# Nanobody variants against Microbotryum BZ3500_MvSof-1268-A1-R1_Chr1-3g01718

The target was the Microbotryum protein BZ3500_MvSof-1268-A1-R1_Chr1-3g01718, possibly a single domain of it.

Target sequence: MLMGSLDCLSHGLKLPATAQLVYCSGQIHSENGPGGTVVVQGSTADKTKMIIGNLEKVLKAGGSSLTQLVKVNIYITSFDFFGEMNEIYNELIPNPKPPRTCVCVKDLPFGAQIEIECTGWTED

Starting nanobody, numbered sequentially along the chain: QVQLQESGGGLVQPGGSLRLSCAASGDISEFYLLGWYRQSPGKQRELVATIAKSGKIFHVYSVKGRFTISRENAKNAWYLQMNSLKPEDTGVYYCHALDRDFEDSWGQGTQVTVSS

A model of the two together, with the target as the first chain:
């Protein structure tokens, strides 16, 4: 009926007992430079693309990938960002979509508008 | 949790227009997000448009410039004006609300068919 019918998420996922889990720290739309961490300016779409790209790098370093997601948690500081964020998410996250939670929070680090964390799996 | 009811669906020729309405059983002025989703046969339900509590509006790329979401807090209602309709717009349209308690509510759906 409701959540299982959405194009942005599945209701659940079950793994074999032999799967290893890759827990990724949350990513925001920032870059590290000589002066420290700076949030990237631009559209909600640009910020979402950067975040998912950063998550992909972390997953790959752990032997996982965007096709091997167990759970995704999305934190936004306003629902103003939801639609545009969700459109990019659907474009970049492969089907079948992992289980997902999205909540609105008061603040994120460095004044970020979006943070995404995930857990991947691997058999390596 | 509020109850939602869609209306305004129907059969229309390509290039035509329809206006969908969503009526809520309670006050929507403090809801965090109001939206419209659609589900085509054999596909998953997809987001079409949102309007946030702040008034910020978003339309997905495939409908941008053709569809317009709006809200009328005094009537506990929001709308989807659908112009320049295409066969690809055919599906069941559902209204959605995220209320002040972070509870999701969905309507039962209204059929929109765009066919020659």
């Amino acid at each position: 009926m409701l959540m299982g019918s959405l194009d942005c998420l599945s209701h659940g996922l079950k793994l074999p007992a032999t799967a290893q889990l890759v827990y990724c720290s949350g990513q925001i739309h920032s870059e590290n430079g000589p002066g420290g961490t700076v949030v990237v300016q631009g559209s909600t779409a640009d910020k979402t693309k950067m975040i998912i790209g950063n998550l992909e790098k972390v997953l790959k370093a752990g032997g996982s990938s965007l096709t091997q997601l167990v759970k995704v948690n999305i934190y936004i500081t306003s629902f103003d960002f939801f639609g545009e964020m969700n459109e990019i998410y659907n474009e970049l996250i492969p089907n079948p979509k992992p289980p997902r939670t999205c909540v609105c929070v008061k603040d994120l680090p460095f004044g970020a508008q979006i943070e995404i964390e995930c857990t991947g799996w691997t058999e390596d | 949790q509020v109850q939602l009811q869609e209306s305004g669906g129907g059969l229309v020729q390509p290039g035509g227009s329809l206006r969908l309405s969503c009526a809520a059983s309670g006050d929507i002025s403090e809801f965090y997000l109001l939206g419209w989703y659609r589900q085509s046969p054999g596909k998953q339900r997809e987001l079409v448009a949102t309007i946030a509590k702040s008034g910020k509006i978003f339309h997905v790329y495939s409908v941008k410039g053709r569809f317009t979401i709006s809200r009328e807090n005094a009537k506990n209602a929001w709308y989807l004006q659908m112009n320049s309709l295409k066969p690809e717009d055919t599906g069941v349209y559902y209204c959605h609300a995220l209320d002040r308690d972070f509870e999701d509510s969905w309507g039962q759906g209204t059929q929109v068919t765009v066919s020659s």

All structures and binding changes here were computed by a structure prediction model, and none was measured.

## 1. A52L+L98G

A52L+L98G sharply reduced predicted binding relative to the starting nanobody. A52 in CDR2 had rested against target D80, and L98 in CDR3 against target F79. The variant could not be placed reliably on the target. Added bulk at 52, a lost side chain at 98, or both could have been responsible.

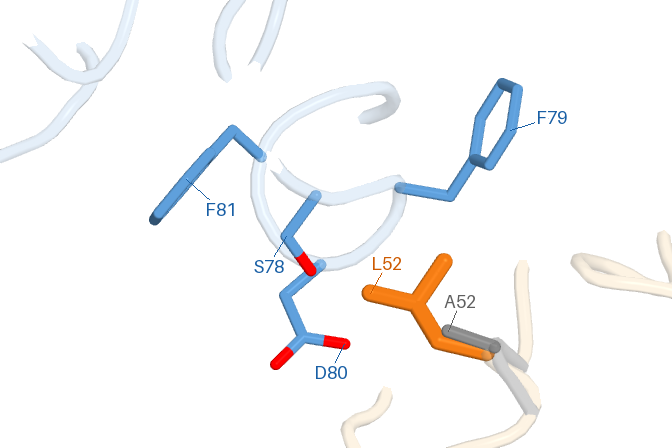
A52L overlaid on the earlier pose near target F79 and D80, with the old side chain gray, the new one orange and target residues blue. These views use one predicted model apiece and draw its polar contacts as dashes; the discussion ignores those that don't recur across predictions.

## 2. F58I

With F58I, predicted affinity fell. The CDR2 phenylalanine had lain across G83, E84 and E87 on a target helix, and the isoleucine variant's position was uncertain. Glycine leaves a helix surface exposed, which a flat ring may cover better than a branched side chain.

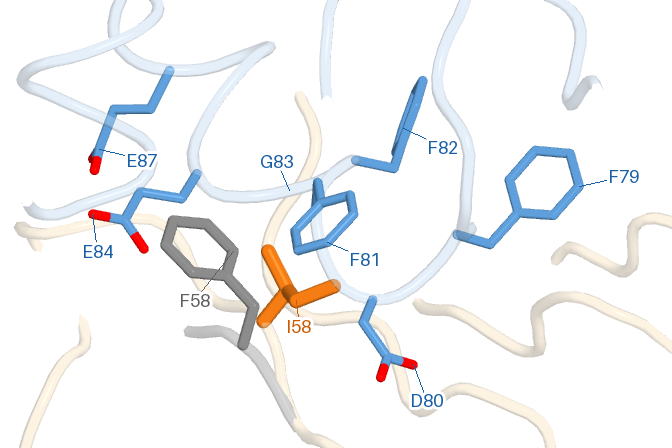
F58I overlaid on the earlier pose, beside target G83, E84 and E87.

## 3. F102S

F102S was expected to be a much weaker binder. F102 in CDR3 had only grazed target F79, yet serine left the model without a dependable binding arrangement. So faint a contact did not explain the size of the loss.

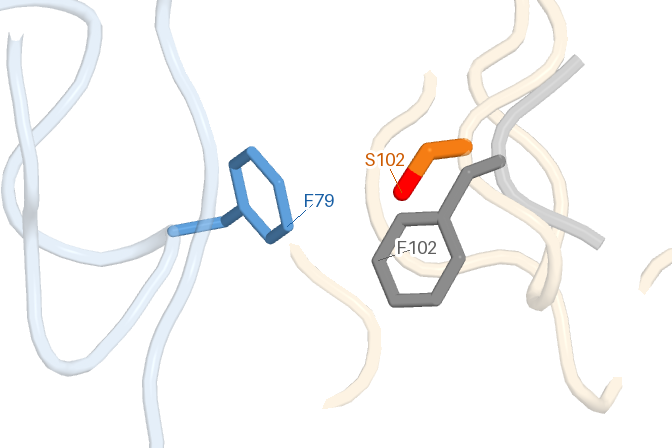
F102S overlaid on the earlier pose, near target F79.

## 4. F58Y

F58Y improved predicted binding and became the current lead. Tyrosine kept the ring's contacts with target G83, E84 and E87 and added a hydrogen bond to E87, which nanobody V60 now also touched. A hydroxyl is a natural partner for a carboxylate and may have helped in this background.

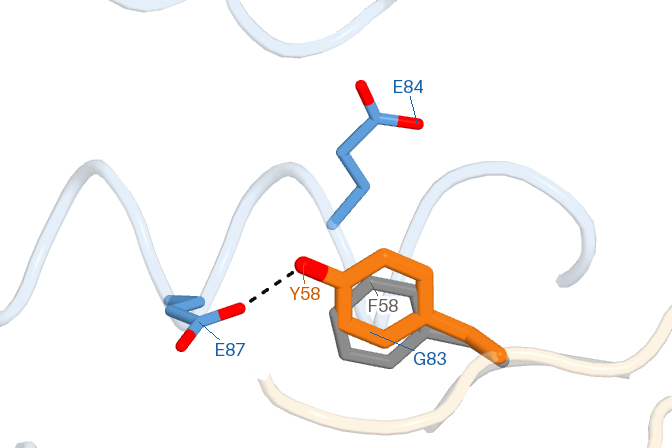
F58Y with target G83, E84 and E87.

## 5. Y32F+D104Y

Y32F+D104Y made the modelled interaction far weaker than the current lead's. Y32 in CDR1 had leaned on target F79, while nanobody D104 in CDR3 had no consistent target contact. The variant lost a hydroxyl and exchanged a charge for a bulky ring. With no trustworthy complex to inspect, the effects could not be separated.

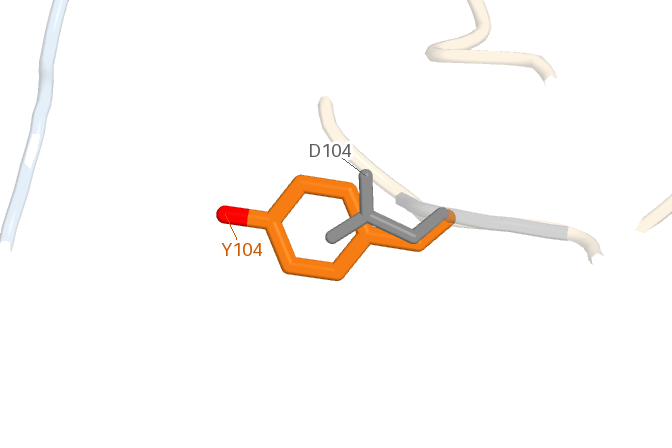
D104Y overlaid on the earlier pose, with no target residue close enough to draw.

## 6. L98S

L98S was predicted to destabilize the complex severely. Leucine had supplied a nonpolar surface to target F79, and with serine the nanobody's placement became doubtful. A small polar group was probably a poor partner for that ring.

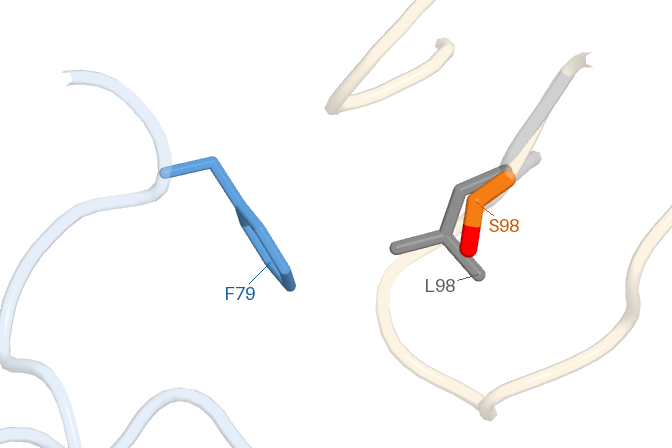
L98S overlaid on the earlier pose, next to target F79.

## 7. Y32Q+L98I

Predicted affinity rose with Y32Q+L98I, and both changes joined F58Y in the current lead. Q32 and I98 each touched target F79, as their predecessors had. Nanobody A52 gained contact with F79 too, while Y58 stopped resting against target E87 but kept its hydrogen bond. The fit around F79 may have improved, though neither change could be credited alone.

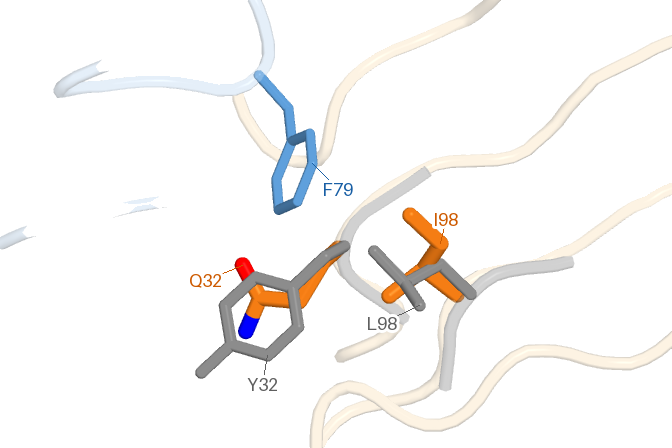
L98I and Y32Q around target F79.

## 8. L33T+Y58H

L33T+Y58H greatly reduced predicted binding. L33 in CDR1 had contacted target F79 and F82, while Y58 had covered target G83 and E84 and hydrogen-bonded to E87. The variant had no clear docking position. Both replacements were smaller and more polar, so either could have undermined the interface.

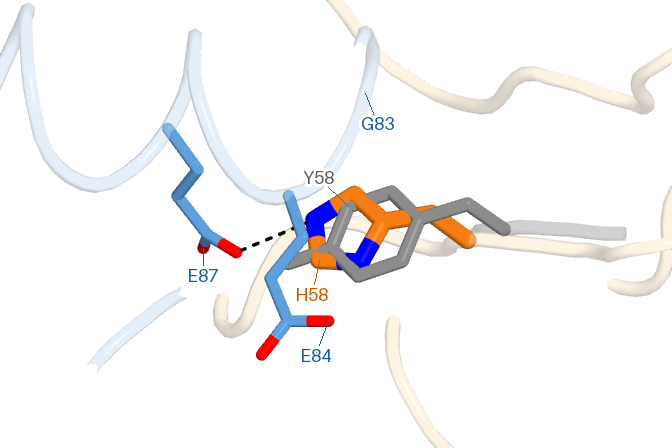
Y58H beside target G83, E84 and E87.

## 9. Y58T

The modelled interaction weakened markedly with Y58T. Threonine still touched target G83 but lost the E84 contact and the hydrogen bond to E87. Nanobody L47 also lost contact with G83. A hydroxyl on so short a side chain apparently could not replace the ring's reach.

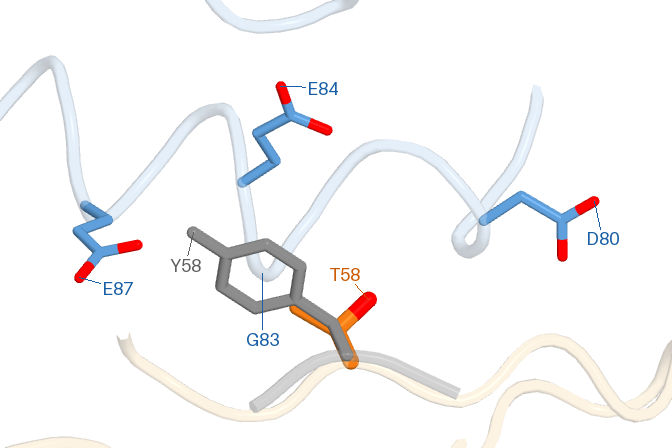
Y58T with target D80, G83, E84 and E87.

## 10. I98S

I98S brought a steep fall in predicted affinity. Isoleucine had sat against target F79, whereas serine made no lasting target contact. Together with L98S, this suggested that position 98 needed a sizeable hydrophobic side chain.

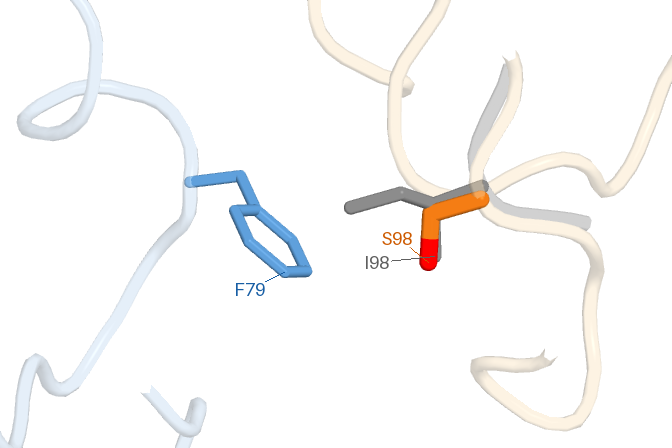
I98S near target F79.

## 11. A52R

A52R was expected to bind far more weakly than the current lead. Alanine had fitted against target F79 and D80, and the arginine variant could not be docked with any certainty. Arginine could in principle pair with D80, but there was probably too little room for it.

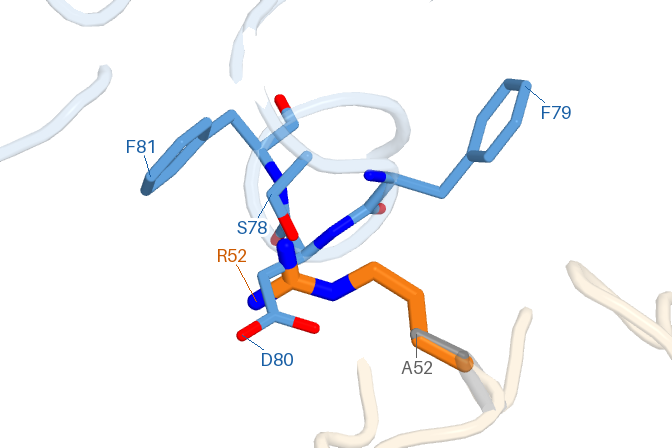
A52R overlaid on the earlier pose, near target S78, F79, D80 and F81.

## 12. Y58F

Y58F left predicted binding essentially unchanged, and the current lead kept its tyrosine. Phenylalanine contacted target G83, E84 and E87 without the hydrogen bond. Nanobody L47 lost touch with G83, and V60 with E87. Since tyrosine had been preferred earlier, the hydroxyl's value seemed to depend on the surrounding sequence, with the ring mattering more consistently.

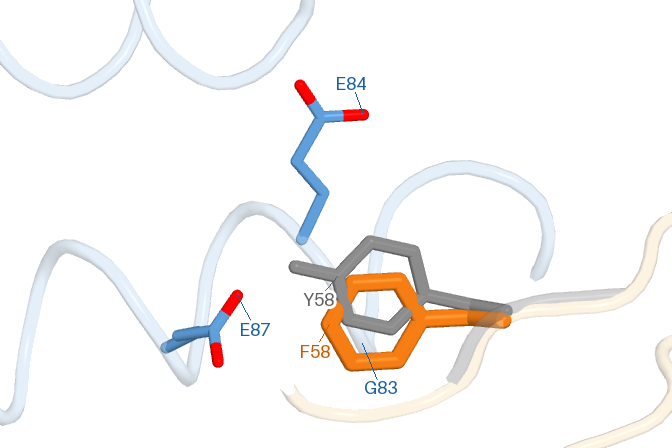
Y58F with target G83, E84 and E87.

## 13. A52W

For A52W, the model predicted a strongly destabilized complex. Tryptophan replaced the methyl group that had nestled against target F79 and D80, and no reliable arrangement emerged. That two chemically different large residues both fared badly here pointed to crowding.

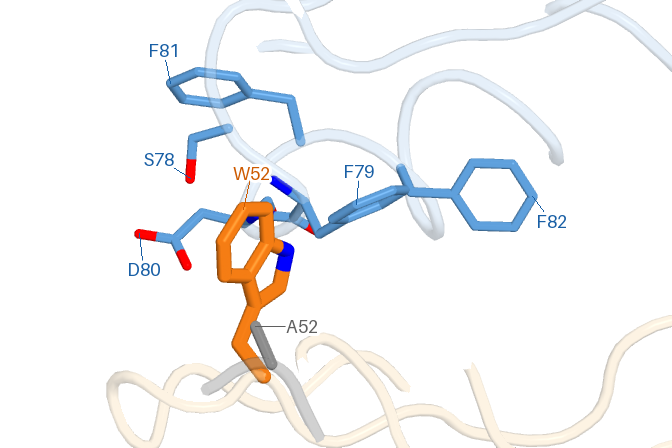
A52W overlaid on the earlier pose, beside target residues S78 to F82.

## 14. L33A

Predicted binding dropped substantially with L33A. Leucine had bridged target F79 and F82, and the alanine variant's binding position was unresolved. A methyl group was probably too short to fill the hydrophobic space beside both rings.

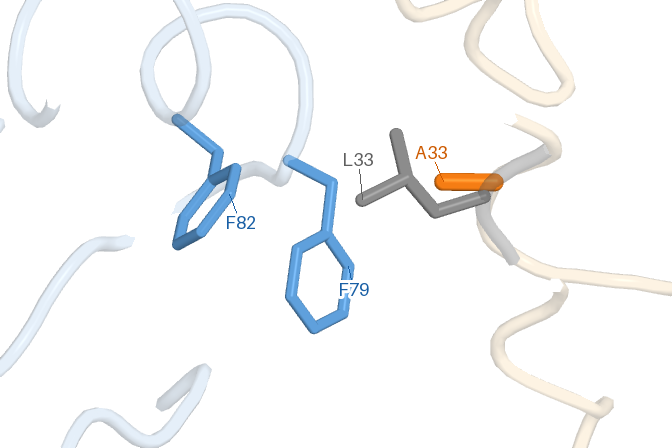
L33A overlaid on the earlier pose, near target F79 and F82.

## 15. F102Q

F102Q strengthened the modelled interaction and was carried into the current lead. By this stage F102 lay against target F79. Glutamine kept that contact, reached target C104 on a strand and hydrogen-bonded to its backbone, although nanobody A52 lost its F79 contact. Glutamine's length and polar amide probably allowed it to serve both sites, where the short serine had seemingly lacked the reach.

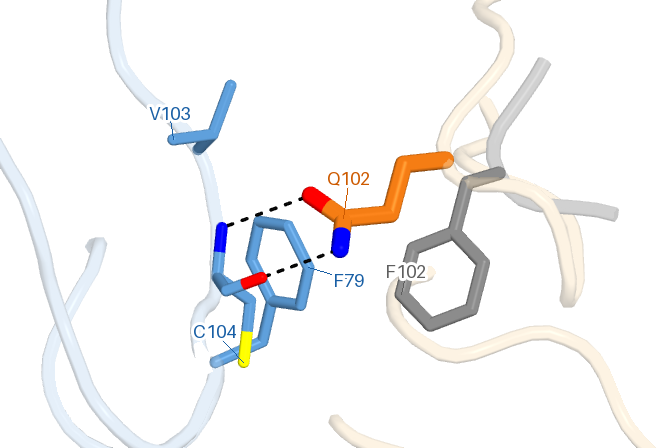
F102Q with target F79, V103 and C104.

## 16. Q102M

Q102M was expected to be a weaker binder than the current lead. Methionine still touched target F79 but lost both the contact and the hydrogen bond with target C104. Because the two side chains are similar in length, this supported a role for the amide.

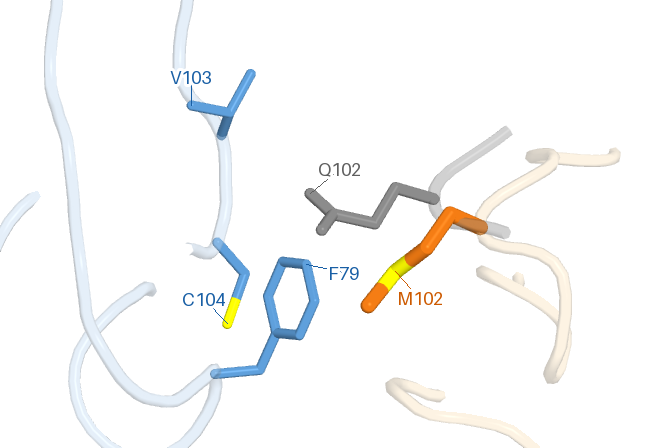
Q102M with target F79, V103 and C104.

## Final design

The best design was variant 15, carrying Y32Q+F58Y+L98I+F102Q. Its predicted binding was far stronger than the starting nanobody's, and its interface was modelled with confidence.

Final sequence: QVQLQESGGGLVQPGGSLRLSCAASGDISEFQLLGWYRQSPGKQRELVATIAKSGKIYHVYSVKGRFTISRENAKNAWYLQMNSLKPEDTGVYYCHAIDRDQEDSWGQGTQVTVSS

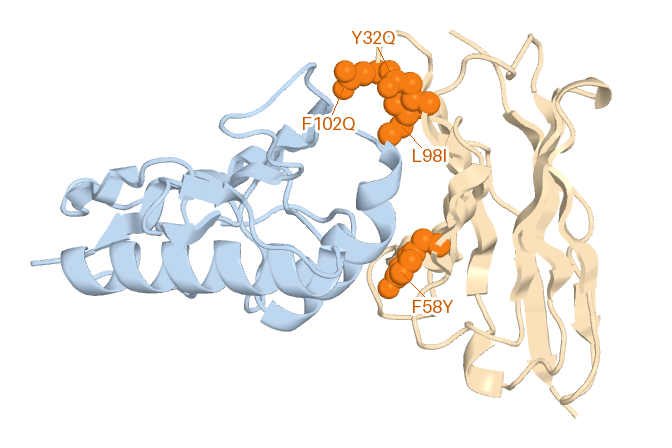
The whole final complex, with the target pale blue, the nanobody pale orange and side chains that differ from the start as orange spheres.

## What the target wants from a binder

The predictions favored surrounding target F79 with nanobody positions 32, 33, 98 and 102. They preferred substantial hydrophobic side chains at 33, where leucine also reached target F82, and at 98, where leucine or isoleucine served. Glutamine was accommodated at 32, though tested only alongside L98I. At 102, glutamine did best, touching F79 while hydrogen-bonding to the target C104 backbone.

Along the target helix, the predictions favored tyrosine or phenylalanine at nanobody position 58, over target G83, E84 and E87. They also favored keeping the small alanine at 52, beside target D80.

Other contacts were never varied, so their importance remained untested. Nanobody S54 and K56 met target D80, while V60 and Y61 met E87. Framework residues Y37, Q44, R45, E46 and W106 lay against the target's S5–D7 loop, with E46 close to the like charge of D7.

The predictions argued against bulk at nanobody position 52, alanine at 33, serine at 98 or 102, and short branched side chains in place of the ring at 58.